An arginine on a target loop stood out at this otherwise mostly helical, largely hydrophobic site. The target was a YbaB/EbfC DNA-binding family protein from Mycobacterium, and the binder was a nanobody. All structures and binding effects described here were computed, and none was measured.

Target sequence: MTDDDSADLVGLANLLDRVAGEARSEGGLVEVKVDSRGRVTDVWLDDRVSRVPADQLAEAIAEVCGAAFNDRLDRLAEVISDYDRTHGLANGVLDHLHAAVDRLR

Starting nanobody: EVQLVESGGGLVQPGRSLTLSCAASGFTSDIPYMGWYRQAPGKQRELVAAIIFVLIHYADSVKGRFTISRDNAKNSIYLQMNSLRPEDTALYYCAATASGQEELEYWGQGTQVTVSS

A model of the two together, with the target as the first chain:
Amino acid sequence: MTDDDSADLVGLANLLDRVAGEARSEGGLVEVKVDSRGRVTDVWLDDRVSRVPADQLAEAIAEVCGAAFNDRLDRLAEVISDYDRTHGLANGVLDHLHAAVDRLR
Amino acid sequence: EVQLVESGGGLVQPGRSLTLSCAASGFTSDIPYMGWYRQAPGKQRELVAAIIFVLIHYADSVKGRFTISRDNAKNSIYLQMNSLRPEDTALYYCAATASGQEELEYWGQGTQVTVSS
Repeated sequence: MTDDDSADLVGLANLLDRVAGEARSEGGLVEVKVDSRGRVTDVWLDDRVSRVPADQLAEAIAEVCGAAFNDRLDRLAEVISDYDRTHGLANGVLDHLHAAVDRLR
Repeated sequence: EVQLVESGGGLVQPGRSLTLSCAASGFTSDIPYMGWYRQAPGKQRELVAAIIFVLIHYADSVKGRFTISRDNAKNSIYLQMNSLRPEDTALYYCAATASGQEELEYWGQGTQVTVSS
């Protein structure tokens, strides 16, 4: 048995589950990707990182991880807004879901 | 074999609390949607609360009184029902879908909640 409101929420859940985040450092030496749940799935380092002191590289990696996490959250919010525009979520659902994403920040 | 097993229903007095549990087994991947539904006699089945990916949504009629939570290690969800009212009387169902599906595929058999003096 299906309900139109439930089908919309199920479809949204599947789309959110596929969202990933990514970010790159200034200069392009570090790139980080995270999956929909915020787990780091890939870290790429340019060969030029061998010229960077280890402390500076560690700081850059940490900063890019944070940026990738935030990129993921921005994309989750964007998917919710796009889904509402195309499917018309029930009254109040959009705001509630955006608030839920903000709580993950 | 995929199964959803509800438990925790019963007869309670108005104003009391009850906790429902739903254990999911047999899924081979993450479960992007799990939720609680209810059907009162003569009424259509309605959504009570859902976990949409990691986001939580409640029906207006239960907001502030009911709390849904999830134990990912056990693939289980719970519904804490506080300040129960006679209109909460219903057969409560757990439902879920597998990744990539657009319909609720899996339903439990239901657990009865009766709120009466």

Numbering ran sequentially along each chain, without an antibody scheme. Each step mutated the working design, the best nanobody up to that point.

## Step 1: CDR2

In p.Val54Pro/p.His57Phe, the valine had grazed target Arg37 and Leu104, and the histidine had rested on target Val93. The pair was strongly favored by the calculation and became the working design. Pro54 met target Leu76 and Leu104, while Phe57 lay against target Met1, Leu9, Val93 and His96. Fuller hydrophobic packing probably helped, though the two contributions were not separated here.

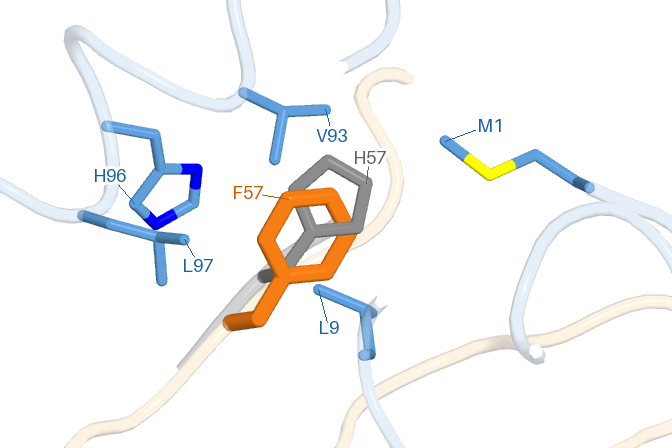
Binder p.His57Phe, old side chain gray and new orange, with target Met1, Leu9, Val93, His96 and Leu97 in blue. These views use one predicted model apiece and draw its polar contacts as dashes; only those that persist from model to model count as bonds in the text.

## Step 2: CDR2 and CDR3

The pair p.Phe57Leu/p.Gln101Asp replaced that phenyl ring and a glutamine whose backbone hydrogen-bonded to target Asn14. Predicted binding was reduced. Asp101 kept the bond, but Leu57 reached only target Leu9 and His96. Either the smaller side chain or the added charge could have been responsible.

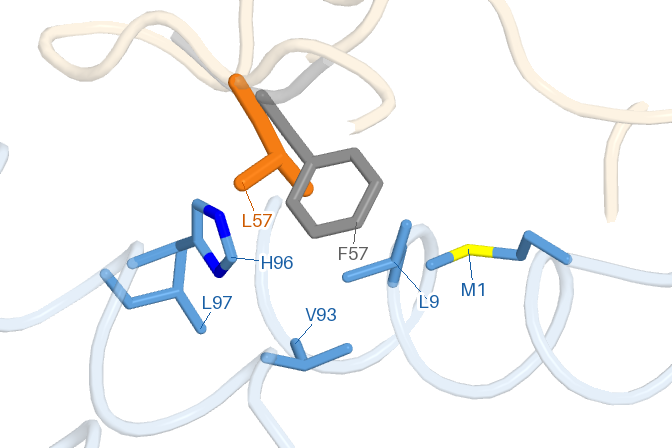
Binder p.Phe57Leu with target Met1, Leu9, Val93 and His96.

## Step 3: CDR3

Before p.Leu104Asp, the binder's leucine had leaned on target Val10. The variant was predicted to bind far worse. It could not be placed reliably on the target, plausibly because a carboxylate is costly to bury against valine.

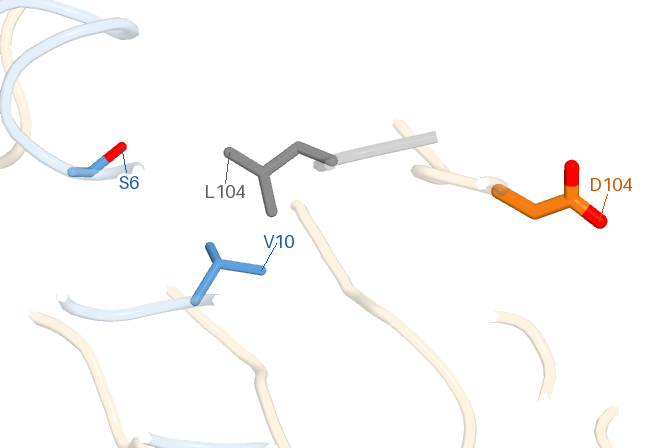
Binder p.Leu104Asp, laid onto the earlier pose, with target Ser6 and Val10.

## Step 4: CDR1

Mutation p.Tyr33Phe removed the hydroxyl from a ring covering target Leu9, Val10 and Ala13. It was disfavored by the calculation. Phe33 touched the same residues, so the contacts did not explain the loss.

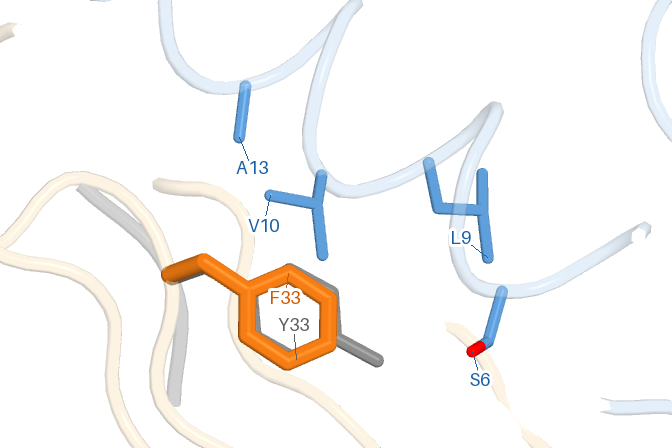
Binder p.Tyr33Phe with target Ser6, Leu9, Val10 and Ala13.

## Step 5: CDR1 and CDR2

In p.Ile31Asp/p.Phe57Trp, the isoleucine's backbone had bonded to target Arg37, and the phenylalanine had spanned target Met1, Leu9, Val93 and His96. Predicted binding was essentially unchanged, and the working design stayed. Asp31 made no lasting contact. Trp57 touched only target Leu9 and His96, as leucine had, hinting that a large aromatic face mattered beyond which neighbors it reached.

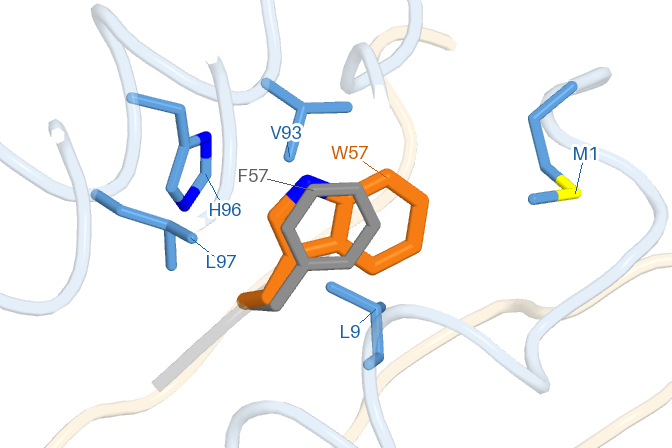
Binder p.Phe57Trp with target Met1, Leu9, Val93 and His96.

## Step 6: CDR2

Mutation p.Pro54Ser replaced the proline lying against target Leu76 and Leu104. It was predicted to weaken binding greatly, and no trustworthy complex emerged. Serine probably sacrificed both nonpolar surface and loop rigidity.

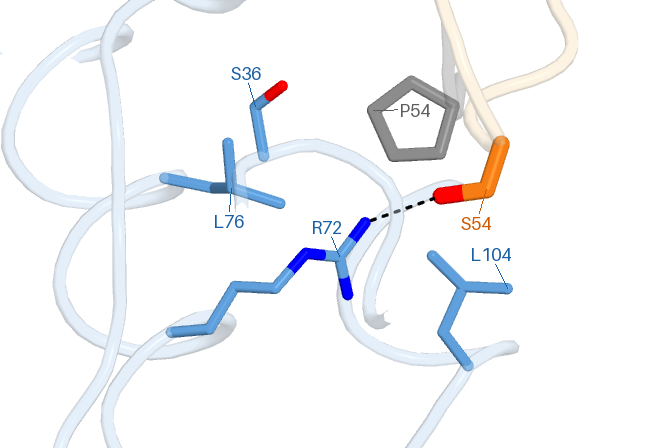
Binder p.Pro54Ser with target Ser36, Arg72, Leu76 and Leu104.

## Step 7: CDR2

Before p.Ile52Thr/p.Phe53Gln, the isoleucine had contacted target Leu9 and Ala13, and the phenylalanine target Arg37. The variant was predicted to bind worse. Gln53 still met the arginine, whereas Thr52 lost target Leu9. The shorter, more polar threonine was a plausible cause, but was not tested alone.

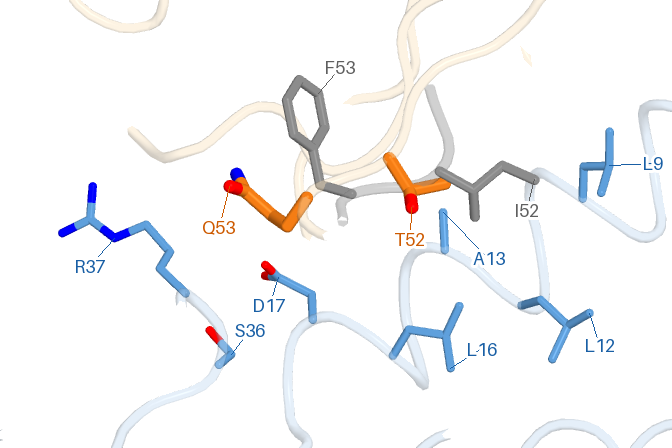
Binder p.Ile52Thr/p.Phe53Gln with target Leu9, Ala13, Leu16 and Arg37.

## Step 8: CDR2

With p.Pro54Trp, an indole replaced the proline ring beside target Leu76 and Leu104. Predicted binding was sharply reduced. Trp54 kept both partners, but binder Leu55 lost target Val101 and binder Phe57 lost target His96. Extra bulk or a freer backbone may have shifted the loop.

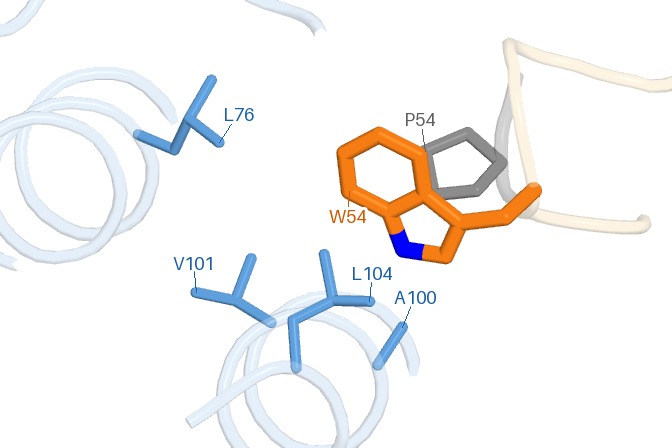
Binder p.Pro54Trp, the old binder laid onto the new pose, with target Leu76, Ala100, Val101 and Leu104.

## Step 9: CDR1

Mutation p.Tyr33Arg exchanged the ring over target Leu9, Val10 and Ala13 for a flexible cation. The calculation strongly disfavored it and gave no dependable binding geometry. That nonpolar helix face presumably offered nothing to offset burying a charge.

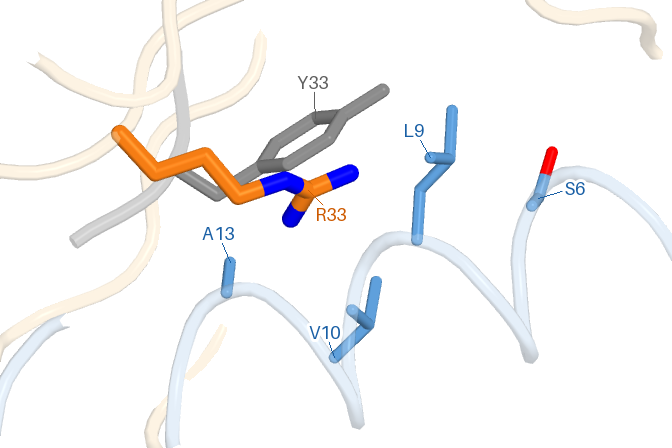
Binder p.Tyr33Arg with target Ser6, Leu9, Val10 and Ala13.

## Step 10: CDR1 and CDR2

The pair p.Ile31Val/p.Phe57His altered the residue backbone-bonded to target Arg37 and the ring among target Met1, Leu9, Val93 and His96. It was predicted to weaken binding. Val31 only brushed the arginine, and His57 retained just target Leu9. The smaller, polar imidazole likely suited this greasy patch less well.

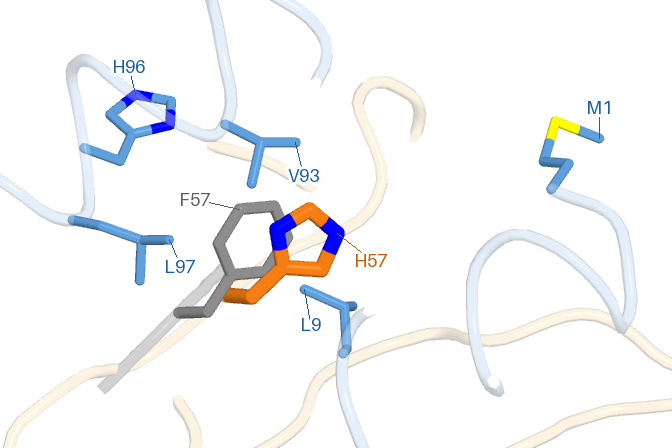
Binder p.Phe57His with target Met1, Leu9, Val93 and His96.

## Step 11: CDR1 and CDR3

In p.Pro32Asn/p.Leu104Arg, the proline had touched target Ala13 and Asp17, and the leucine target Val10. The variant was predicted to bind much worse. Asn32 kept target Ala13 and hydrogen-bonded to target Asn14, but Arg104 found no stable partner. New hydrogen bonds, here and elsewhere, apparently could not repay the lost packing.

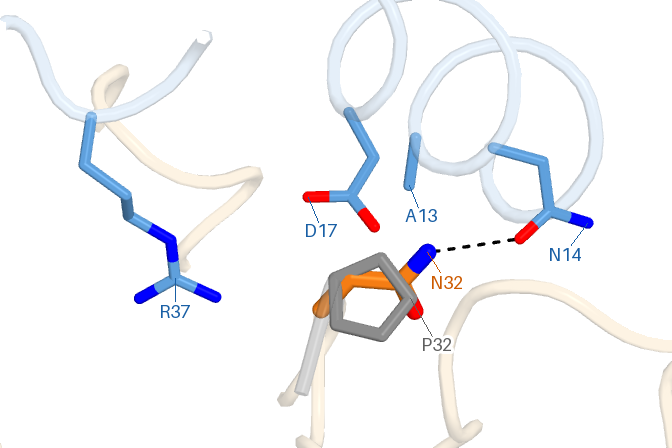
Binder p.Pro32Asn with target Ala13, Asn14, Asp17 and Arg37.

## Step 12: CDR2

Mutation p.Ile56Pro changed a residue that only skimmed target His96 and Ala100. Predicted binding was improved, and the variant became the working design. Pro56 remained just as peripheral, and binder Pro54 lost target Leu76, so contacts did not explain the gain. Proline may have stiffened the loop in a useful shape.

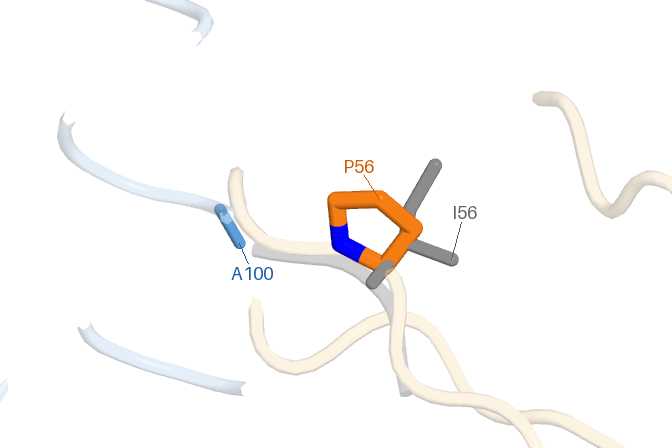
Binder p.Ile56Pro with target Ala100.

## Step 13: CDR3

Before p.Thr97Ile/p.Gly100Ser, the threonine had sat against target Val10, and the glycine's backbone had bonded to target Asn14. The pair was heavily disfavored by the calculation, and its placement was uncertain. Either larger residue might have crowded the helix or distorted CDR3.

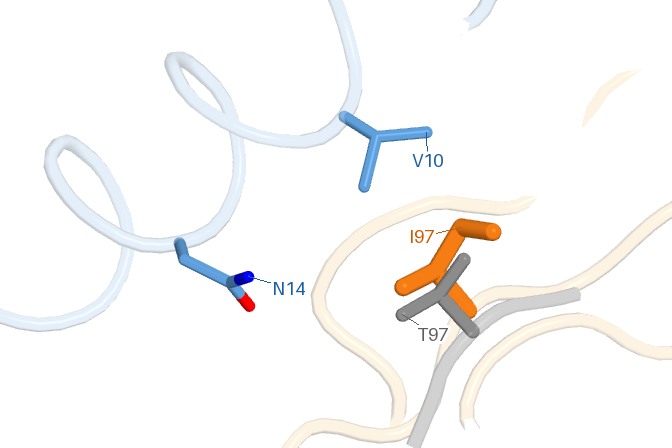
Binder p.Thr97Ile with target Val10 and Asn14.

## Step 14: CDR2

On its own, p.Phe57His replaced a ring that by then touched target Met1, Leu9, Val93, His96 and Leu97. Predicted binding was reduced. His57 held only target Met1 and Val93, supporting the inference that this patch preferred a hydrophobic ring.

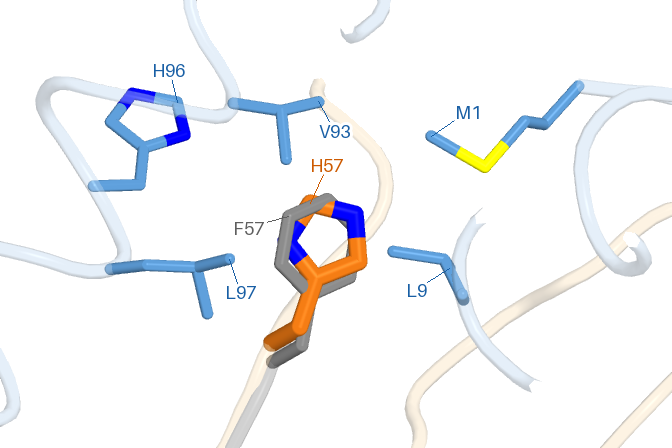
Binder p.Phe57His with target Met1, Leu9, Val93, His96 and Leu97.

## Step 15: CDR2 and CDR3

In p.Phe53Gly/p.Ala98Pro, the phenylalanine had pressed against target Arg37, while the alanine had scarcely reached target Asn14. The pair was predicted to strengthen binding and was carried forward. Neither new residue made much contact, but binder Pro54 gained target Leu16 and Ser36, while binder Asp30 lost its salt bridge to target Arg37. Removing the ring may have let CDR2 settle closer, or proline may have steadied CDR3.

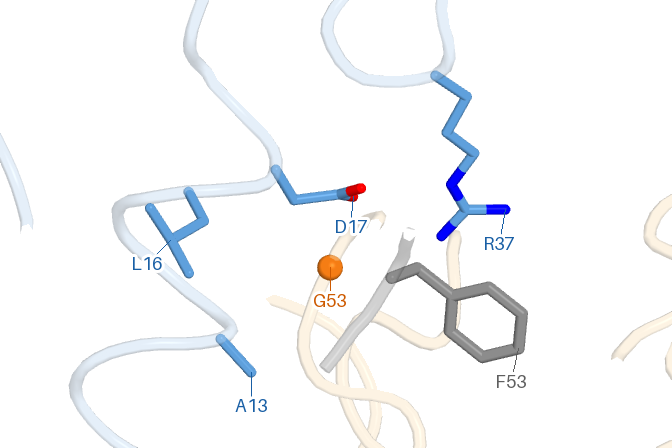
Binder p.Phe53Gly with target Ala13, Leu16, Asp17 and Arg37.

## Step 16: CDR1 and CDR3

The pair p.Pro32Trp/p.Gly100Ser replaced a proline lying along target Ala13, Asn14 and Asp17 and the glycine bonded to that asparagine. Predicted binding was greatly reduced. Trp32 kept only target Asp17, and Ser100 lost the backbone hydrogen bond. Serine was a suspect, having also featured in step 13, but was never tested alone.

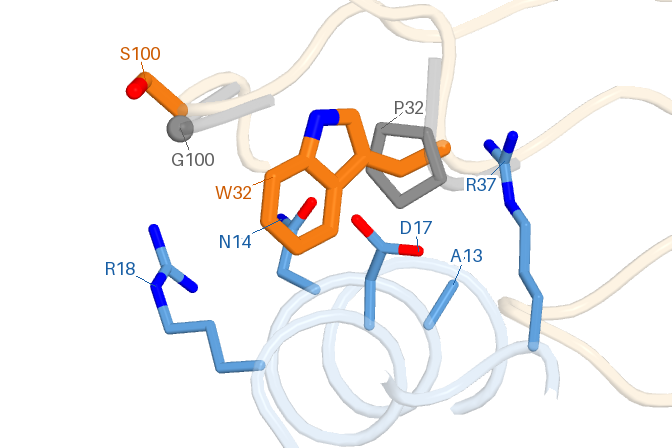
Binder p.Pro32Trp/p.Gly100Ser with target Ala13, Asn14, Asp17 and Arg37.

## The resulting design

The best design came from step 15 and carried p.Phe53Gly/p.Val54Pro/p.Ile56Pro/p.His57Phe/p.Ala98Pro. It was predicted to bind far better than the start, with a confidently modelled interface.

Final nanobody: EVQLVESGGGLVQPGRSLTLSCAASGFTSDIPYMGWYRQAPGKQRELVAAIIGPLPFYADSVKGRFTISRDNAKNSIYLQMNSLRPEDTALYYCAATPSGQEELEYWGQGTQVTVSS

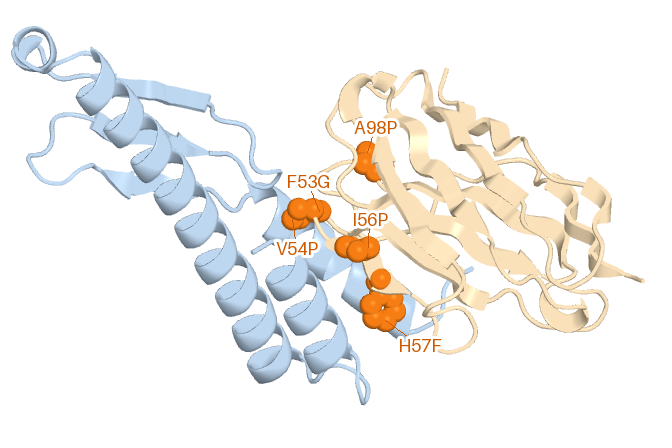
The final complex, target pale blue and binder pale orange, with side chains differing from the start as orange spheres.

The predictions favored nonpolar cover for target Leu9, Val10 and Ala13, supplied by binder Pro32, Tyr33, Ile52, Thr97 and Leu104, with tyrosine preferred over phenylalanine at 33. The backbone of binder Gly100 and Gln101 held target Asn14. In CDR2, the calculation preferred a compact proline at 54, near target Leu16 and Leu76, and a hydrophobic aromatic at 57, between target Leu9 and the helix bearing Val93 and His96. It also favored proline at binder position 56, and glycine at 53 together with proline at 98, despite little direct contact.

By the same predictions, the binder changes to avoid were charge at 33 or 104, a polar or bulky residue at 54, histidine at 57 and, on paired evidence only, larger side chains at 32, 97 and 100.